The binder covers a mixed surface on its target, a RelE/ParE family toxin from a type II toxin-antitoxin system of Bacteroidota. The patch spans helices and a neighboring strand, where aromatic and other nonpolar side chains lie among several glutamates. All structures and binding effects described here are predicted by computer, not measured in a laboratory.

Target sequence: MVYEIVWTGKAVESYAHNMQYLEENWTEKEMSGFAGAVEEKLFTLSKHPDIGKPRNKKHPNIRHIVLHKRITLIYRVKPKHKRIELLLFWNTYQFPAKLKIK

Starting nanobody: QVQLQESGGGLVQPGGSLRLSCAASGDISDLIAMGWYRQSPGKQRELVATIFIDGLAFHVYSVKGRFTISRENAKNAWYLQMNSLKPEDTGVYYCHALFSRRPASWGQGTQVTVSS

Predicted complex (target, then binder):
């Protein structure tokens, strides 16, 4: 069973922001590694939406998975629609405050 | 379905220039970003540059200042202008399209060879 991957506006914006961060602060291997990790994990995620860790027990369908040593993808699984919504590409060094997802 | 076709590759001397084009056919209404990747024999495909639908562009360090990714407004076409080419730039260059509601698409590749 293959899940549809849907990018929210925040996911698109944060993806671009992380690309900018890596371009300005890190090596091209870090930037290429991030892009490659996104491709690989989204493919895997579409087939196995449960490979990430749940954020907490109150929101079991909101999960996260590490894409790069500094970047974590936050996503929501909607099983009834066979859909995964990408919510945020969170940069743990640039945004150290604890992340809240609705 | 979206089909991506690269063109503009070829053989060029060091210091020369090439302009790669990527033409998209089909529905691109949910396009987020276009990218150019390259692959040398025996190596992994690696990012070269990406441009988002809003025009924001990024280039990897090894090509920054030499390559420029761009899109043509109101067209299904994207470009990679490659200047000051080096032998290290040799490889197969692939166009990549990122979509908000579909898997990414890849072109079939165009060979770039930089040799004296």
């Amino acid at each position: 069973m293959v899940y549809e991957i849907v990018w929210t506006g925040k996911a698109v914006e944060s993806y671009a922001h992380n690309m900018q961060y890596l371009e300005e602060n890190w090596t091209e291997k870090e930037m290429s590694g991030f892009a490659g990790a996104v491709e690989e994990k989204l493919f895997t995620l579409s087939k196995h939406p449960d490979i990430g860790k749940p954020r907490n027990k109150k929101h079991p369908n909101i999960r996260h998975i590490v894409l790069h040593k500094r970047i974590t993808l936050i996503y929501r699984v909607k099983p009834k629609h066979k859909r995964i919504e990408l919510l945020l590409f969170w940069n743990t060094y640039q945004f150290p405050a604890k992340l809240k997802i609705k | 379905q979206v089909q991506l076709q690269e063109s503009g590759g070829g053989l060029v001397q060091p210091g020369g220039s090439l302009r790669l084009s990527c033409a998209a056919s089909g529905d691109i209404s949910d396009l987020i970003a276009m990218g150019w990747y390259r692959q040398s024999p025996g190596k992994q495909r690696e990012l070269v540059a990406t441009i988002f639908i809003d025009g924001l562009a990024f280039h990897v360090y090894s090509v920054k200042g030499r390559f420029t990714i761009s899109r043509e407004n109101a067209k299904n076409a994207w470009y990679l202008q490659m200047n000051s080419l080096k032998p290290e730039d040799t490889g197969v260059y692939y166009c990549h399209a990122l979509f908000s509601r579909r898997p990414a698409s890849w072109g079939q590749g165009t060979q770039v060879t930089v040799s004296s």

Residues are numbered sequentially along each chain, not by an antibody scheme. Mutations are always in the binder, and each variant is compared with the working design, the best so far.

What does F52L/L98D do, given that binder Phe52 in CDR2 rests on target Tyr15 and Ala16, and Leu98 in CDR3 on target Trp7?

Result: The variant is predicted to bind far worse, with no reliable pose. Losing a ring and putting a charge beside tryptophan could both hurt, but their effects cannot be separated.

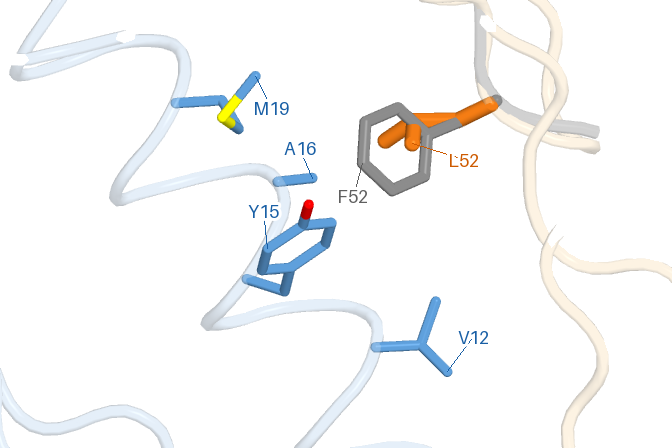
F52L overlaid on the earlier pose near target Val12, Tyr15, Ala16 and Met19, with the old side chain gray, the new one orange and target residues blue. Each close-up shows one of several predicted models, with close polar atoms joined by dashes; the text follows the consensus of the predictions, so the two can differ.

Binder Arg101 in CDR3 forms a salt bridge with target Glu4, touches Val6 and lies near the like-charged Arg83. How does R101N fare?

Result: It is a poorer predicted binder, and its placement is uncertain. Neutral asparagine cannot keep the salt bridge, which probably outweighs any relief from repulsion.

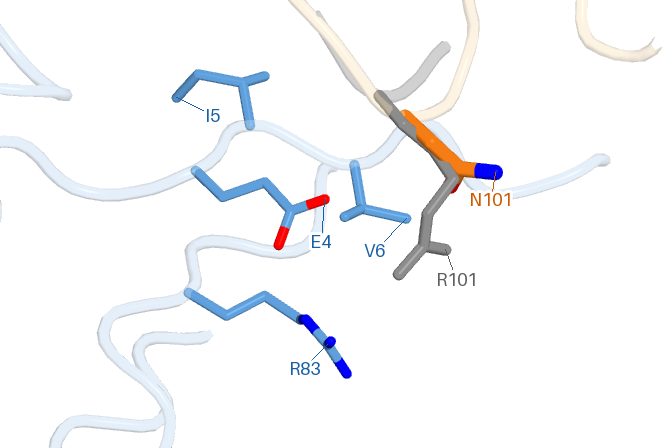
R101N beside target Glu4, Ile5, Val6 and Arg83.

What happens when F52W enlarges the ring lying against target Tyr15 and Ala16?

Result: The mutation is expected to reduce affinity. No dependable pose emerges, but tryptophan may be too bulky for this spot on the helix.

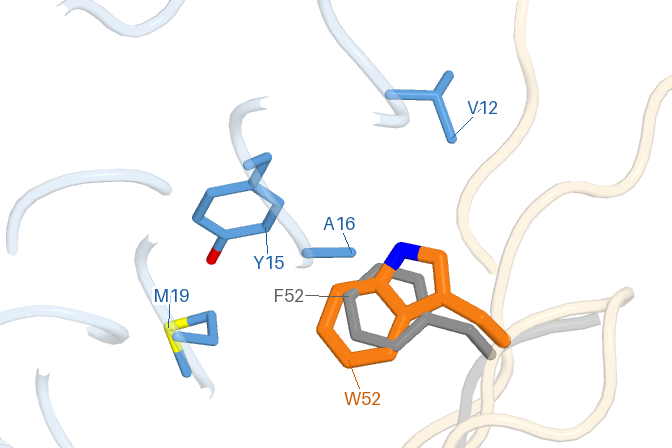
F52W beside target Val12, Tyr15, Ala16 and Met19.

How does F52H/S100L perform, changing that same ring along with CDR3's Ser100, whose backbone hydrogen-bonds to that of target Trp7?

Result: This pair is predicted to bind much worse and cannot be placed with confidence. Histidine may be too polar for the helix contact, though the leucine could also be responsible.

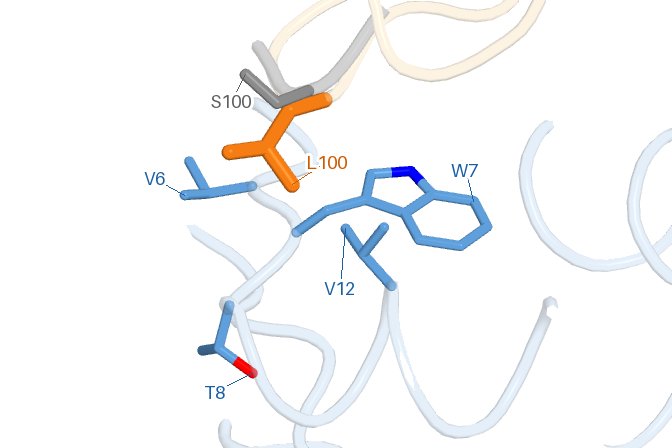
S100L overlaid on the earlier pose near target Val6, Trp7, Thr8 and Val12.

What about S100R, at the same backbone pairing with target Trp7?

Result: The variant is a better predicted binder and becomes the working design. Arg100 keeps the pairing, adds another hydrogen bond to the Trp7 backbone and lies against that residue. Its long reach and polar tip plausibly explain the gain.

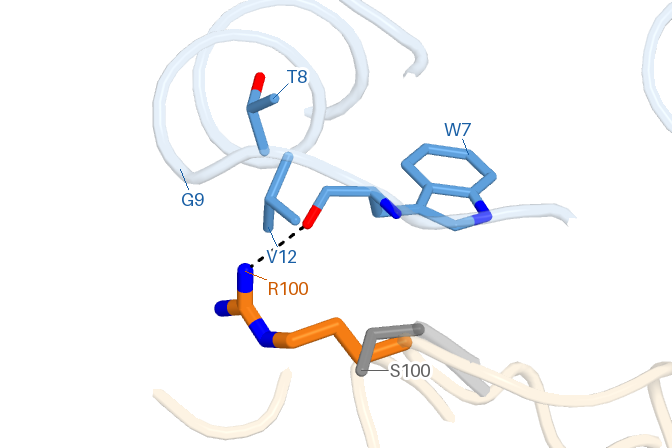
S100R beside target Trp7, Thr8, Gly9 and Val12.

Binder Phe99 in CDR3 only grazes target Trp7. What follows from F99G?

Result: The change is expected to reduce affinity sharply, and the pose becomes uncertain. So light a contact does not explain this; phenylalanine may support the loop's shape, which flexible glycine would loosen.

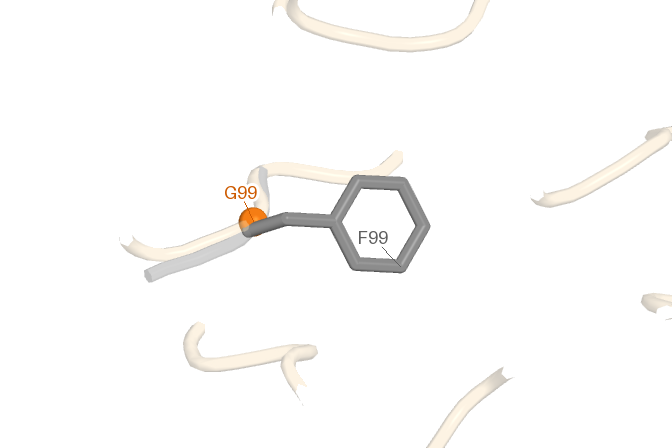
F99G overlaid on the earlier pose, with no target residue close enough to draw.

In CDR2, Phe58 lies across target Met19, Gln20, Glu23 and Met31, while CDR3's Ala104 brushes target Glu39. What does F58L/A104S do?

Result: It is a far poorer predicted binder, without a trustworthy pose. Leucine may cover less of the helical surface than the ring does, but this variant alone cannot assign blame.

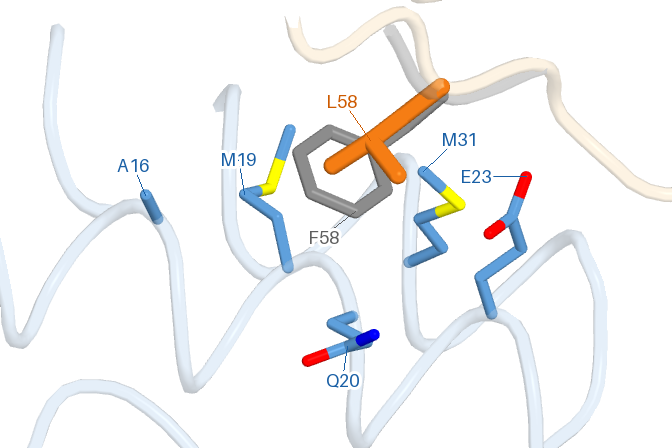
F58L overlaid on the earlier pose near target Ala16, Met19, Gln20, Glu23 and Met31.

And A104S by itself, where the alanine scarcely reaches target Glu39?

Result: This variant is predicted to bind better, and Ser104 joins the working design. Its hydroxyl hydrogen-bonds to Glu39, and binder His96 now also packs against that glutamate. A small donor seems to suit the site, which points to F58L as the problem in the preceding pair.

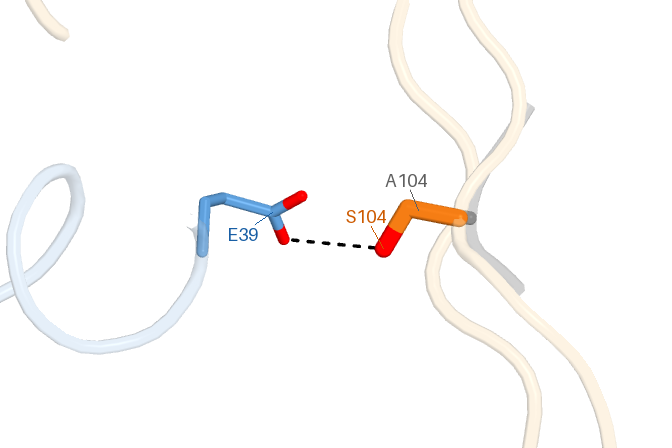
A104S beside target Glu39.

What comes of R101W, replacing the arginine that pairs with target Glu4 and sits by Val6 and Arg83?

Result: The variant is predicted to bind far worse. Trp101 retains only the Val6 contact. As with asparagine, the missing salt bridge is a likely cause, and bulk may add to the cost.

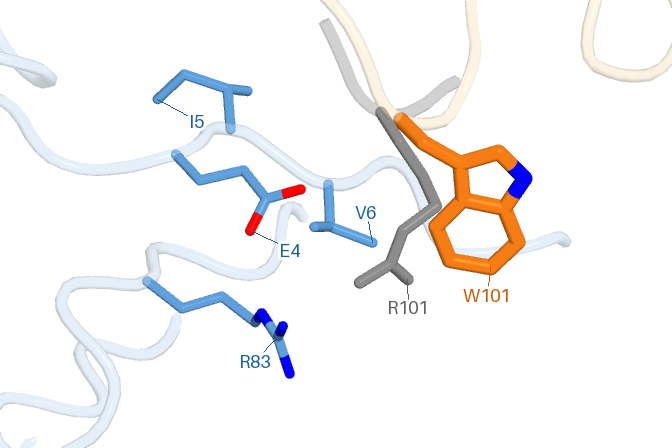
R101W beside target Glu4, Ile5, Val6 and Arg83.

CDR2's Thr50 lightly touches target Met19, and Arg100 both hydrogen-bonds to and leans on target Trp7. How does T50I/R100L fare?

Result: Together they are expected to reduce affinity greatly, leaving no reliable pose. Leucine has no side-chain hydrogen bond to offer and isoleucine may crowd the interface, but neither is tested alone.

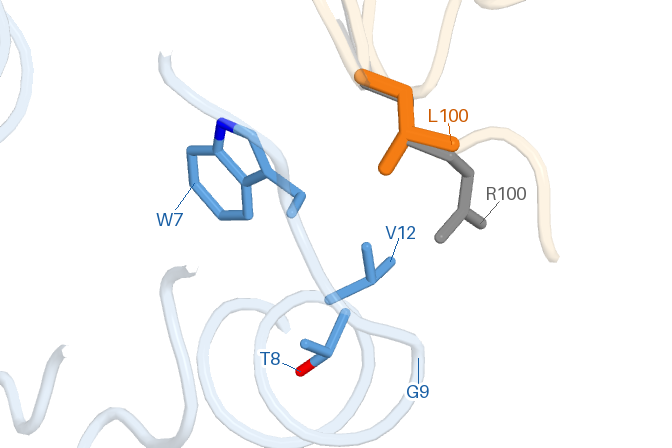
R100L overlaid on the earlier pose near target Trp7, Thr8, Gly9 and Val12.

Binder His96 in CDR3 hydrogen-bonds to target Glu39 and presses against it. What is the effect of H96S?

Result: The variant is a much poorer predicted binder. Ser96 makes no lasting target contact, presumably because it is too short to reach the glutamate.

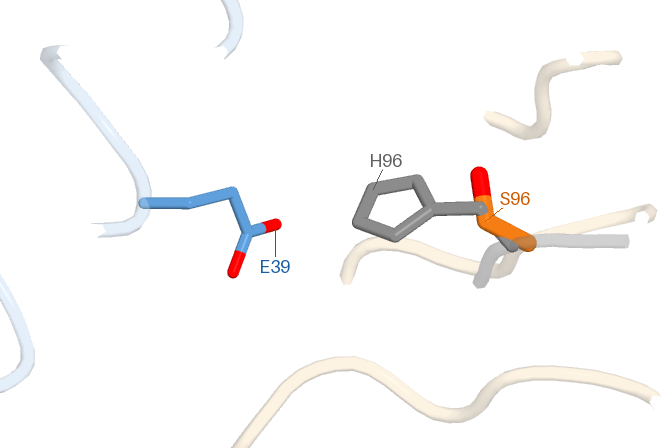
H96S beside target Glu39.

What does L56R/R100S do, changing a CDR2 leucine that skims target Ala16 and the arginine that engages target Trp7?

Result: The pair is expected to enhance affinity, and both mutations are carried forward. Arg56 forms a salt bridge with target Glu13, while Ser100 keeps only the backbone pairing with Trp7. Binder Asp54 now sits near the like-charged Glu13, and Phe58 loses contact with target Met31. Since serine did less well than arginine at 100 earlier, the new bridge is the likelier source of the gain, though it is not isolated.

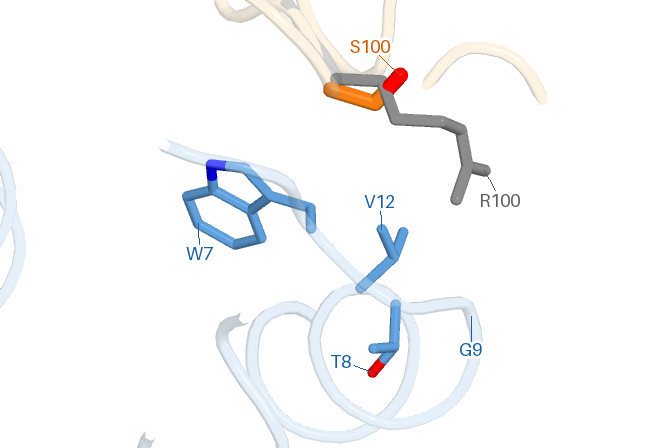
R100S beside target Trp7, Thr8, Gly9 and Val12.

Binder Ser104 hydrogen-bonds to target Glu39. How does S104N compare?

Result: It is predicted to bind worse. Asn104 still makes the hydrogen bond, so the contacts do not explain the drop; the larger amide may fit less comfortably.

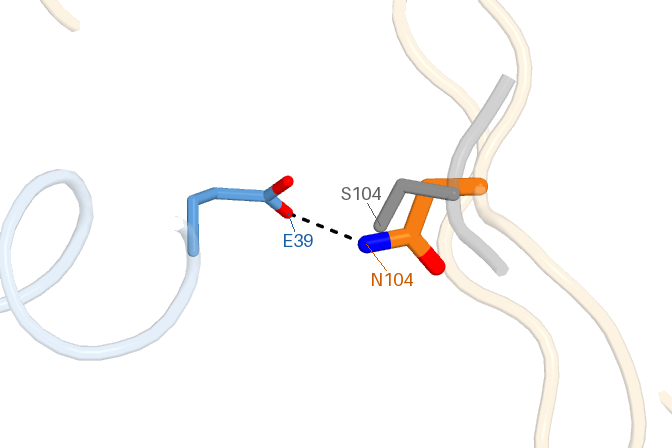
S104N beside target Glu39.

What happens with F52M/R56Y, which replaces the ring on target Tyr15 and Ala16 and the arginine paired with target Glu13?

Result: This is a poorer predicted binder. Met52 keeps both helix contacts, and Tyr56 touches and hydrogen-bonds to target Gln20. Binder Phe58 gains target Ala16 and Met31, and Asp54 is no longer close to Glu13. These gains may not offset the lost salt bridge and the ring at 52, whose separate costs are unknown.

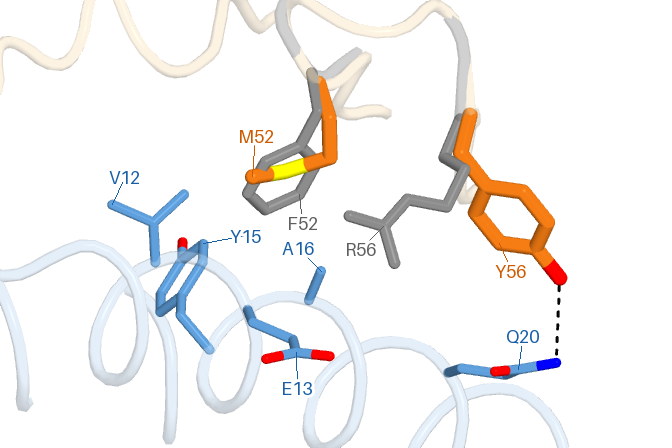
F52M/R56Y beside target Val12, Glu13, Tyr15, Ala16 and Gln20.

What does S104G do, removing the side chain that bonds to target Glu39?

Result: It is expected to reduce affinity. Gly104 has no stable target contact, and binder His96 stops packing against Glu39. This mirrors the gain from A104S and suggests that serine helps organize the site.

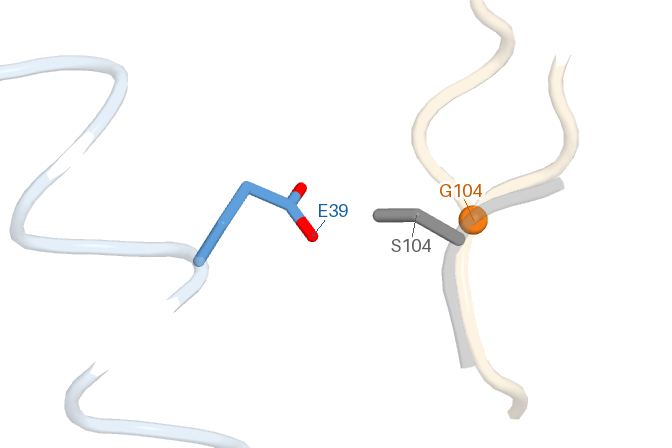
S104G beside target Glu39.

Binder Ile53 in CDR2 makes no consistent contact with the target. What about I53T?

Result: The variant is predicted to bind about equally well, and the working design keeps isoleucine. Thr53 also stays clear of the target, which probably explains the indifference.

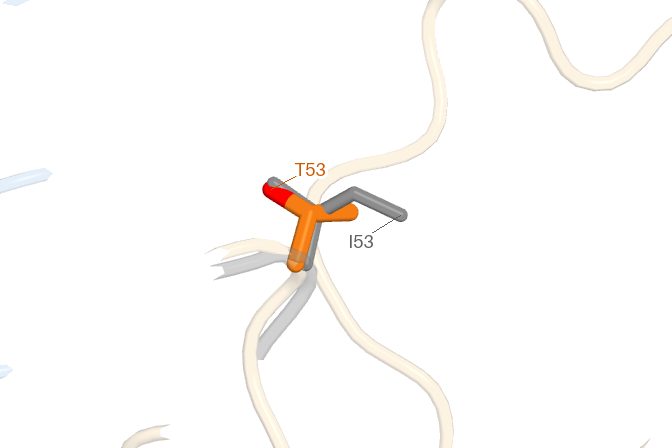
I53T, with no target residue close enough to draw.

How does F58Y fare, adding a hydroxyl to the ring that covers target Met19, Gln20 and Glu23?

Result: It is predicted to bind worse. Tyr58 touches the same residues, so the contacts give no clear reason. The hydroxyl may be partly buried without a partner.

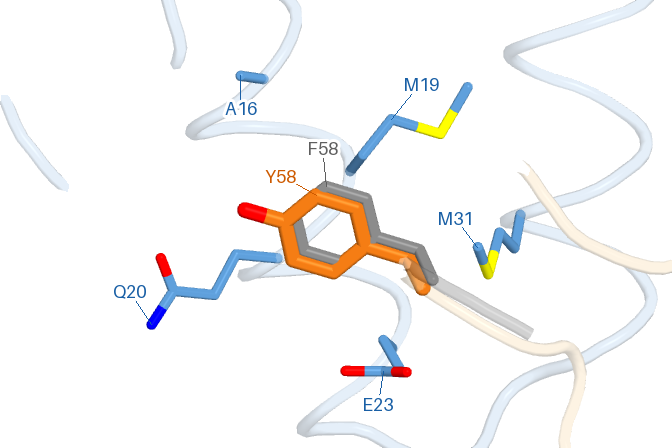
F58Y beside target Ala16, Met19, Gln20, Glu23 and Met31.

What is the effect of T50V, where the threonine just reaches target Met19?

Result: The variant is a poorer predicted binder, even though Val50 and binder Phe52 both now pack against Met19. The added contacts do not account for this; threonine's hydroxyl may have a role within the nanobody.

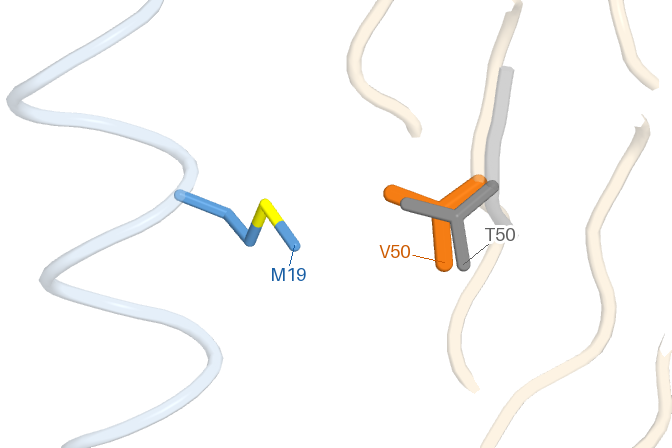
T50V beside target Met19.

The best design overall carries L56R/A104S, with position 100 back at its original serine. It is predicted to bind far better than the starting nanobody, and its interface is modelled with confidence.

Final design: QVQLQESGGGLVQPGGSLRLSCAASGDISDLIAMGWYRQSPGKQRELVATIFIDGRAFHVYSVKGRFTISRENAKNAWYLQMNSLKPEDTGVYYCHALFSRRPSSWGQGTQVTVSS

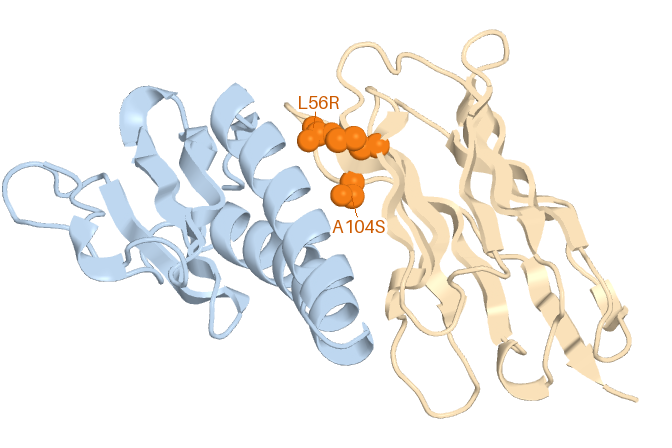
The whole final complex, with the target pale blue, the binder pale orange and side chains that differ from the start shown as orange spheres.

The predictions favor a binder that combines nonpolar packing with partners for the target's glutamates. Phenylalanine is preferred at binder position 52, against target Tyr15 and Ala16, and at 58, against Met19, Gln20 and Glu23. Arginines at 101 and 56 pair with target Glu4 and Glu13, although the evidence for 56 comes from double mutations. Target Glu39 is best served by histidine at 96 and a small hydrogen-bond donor, serine, at 104.

Target Trp7 is held by binder Ile32 and Leu98 and by the backbone of position 100, where serine and arginine both work. Framework residues also contribute, though none was varied: Leu47 covers target Met31, Ser32 and Ala35, Val60 and Ser62 meet target Glu28, and Lys64 and Trp106 rest on target Glu23 and Glu39, respectively.

The predictions argue against enlarging the rings at 52 or 58, removing the charge at 101, shortening His96, or making Ser104 bigger or smaller. They also favor keeping Phe99 and Thr50, which hardly touch the target but may support the binder's own structure.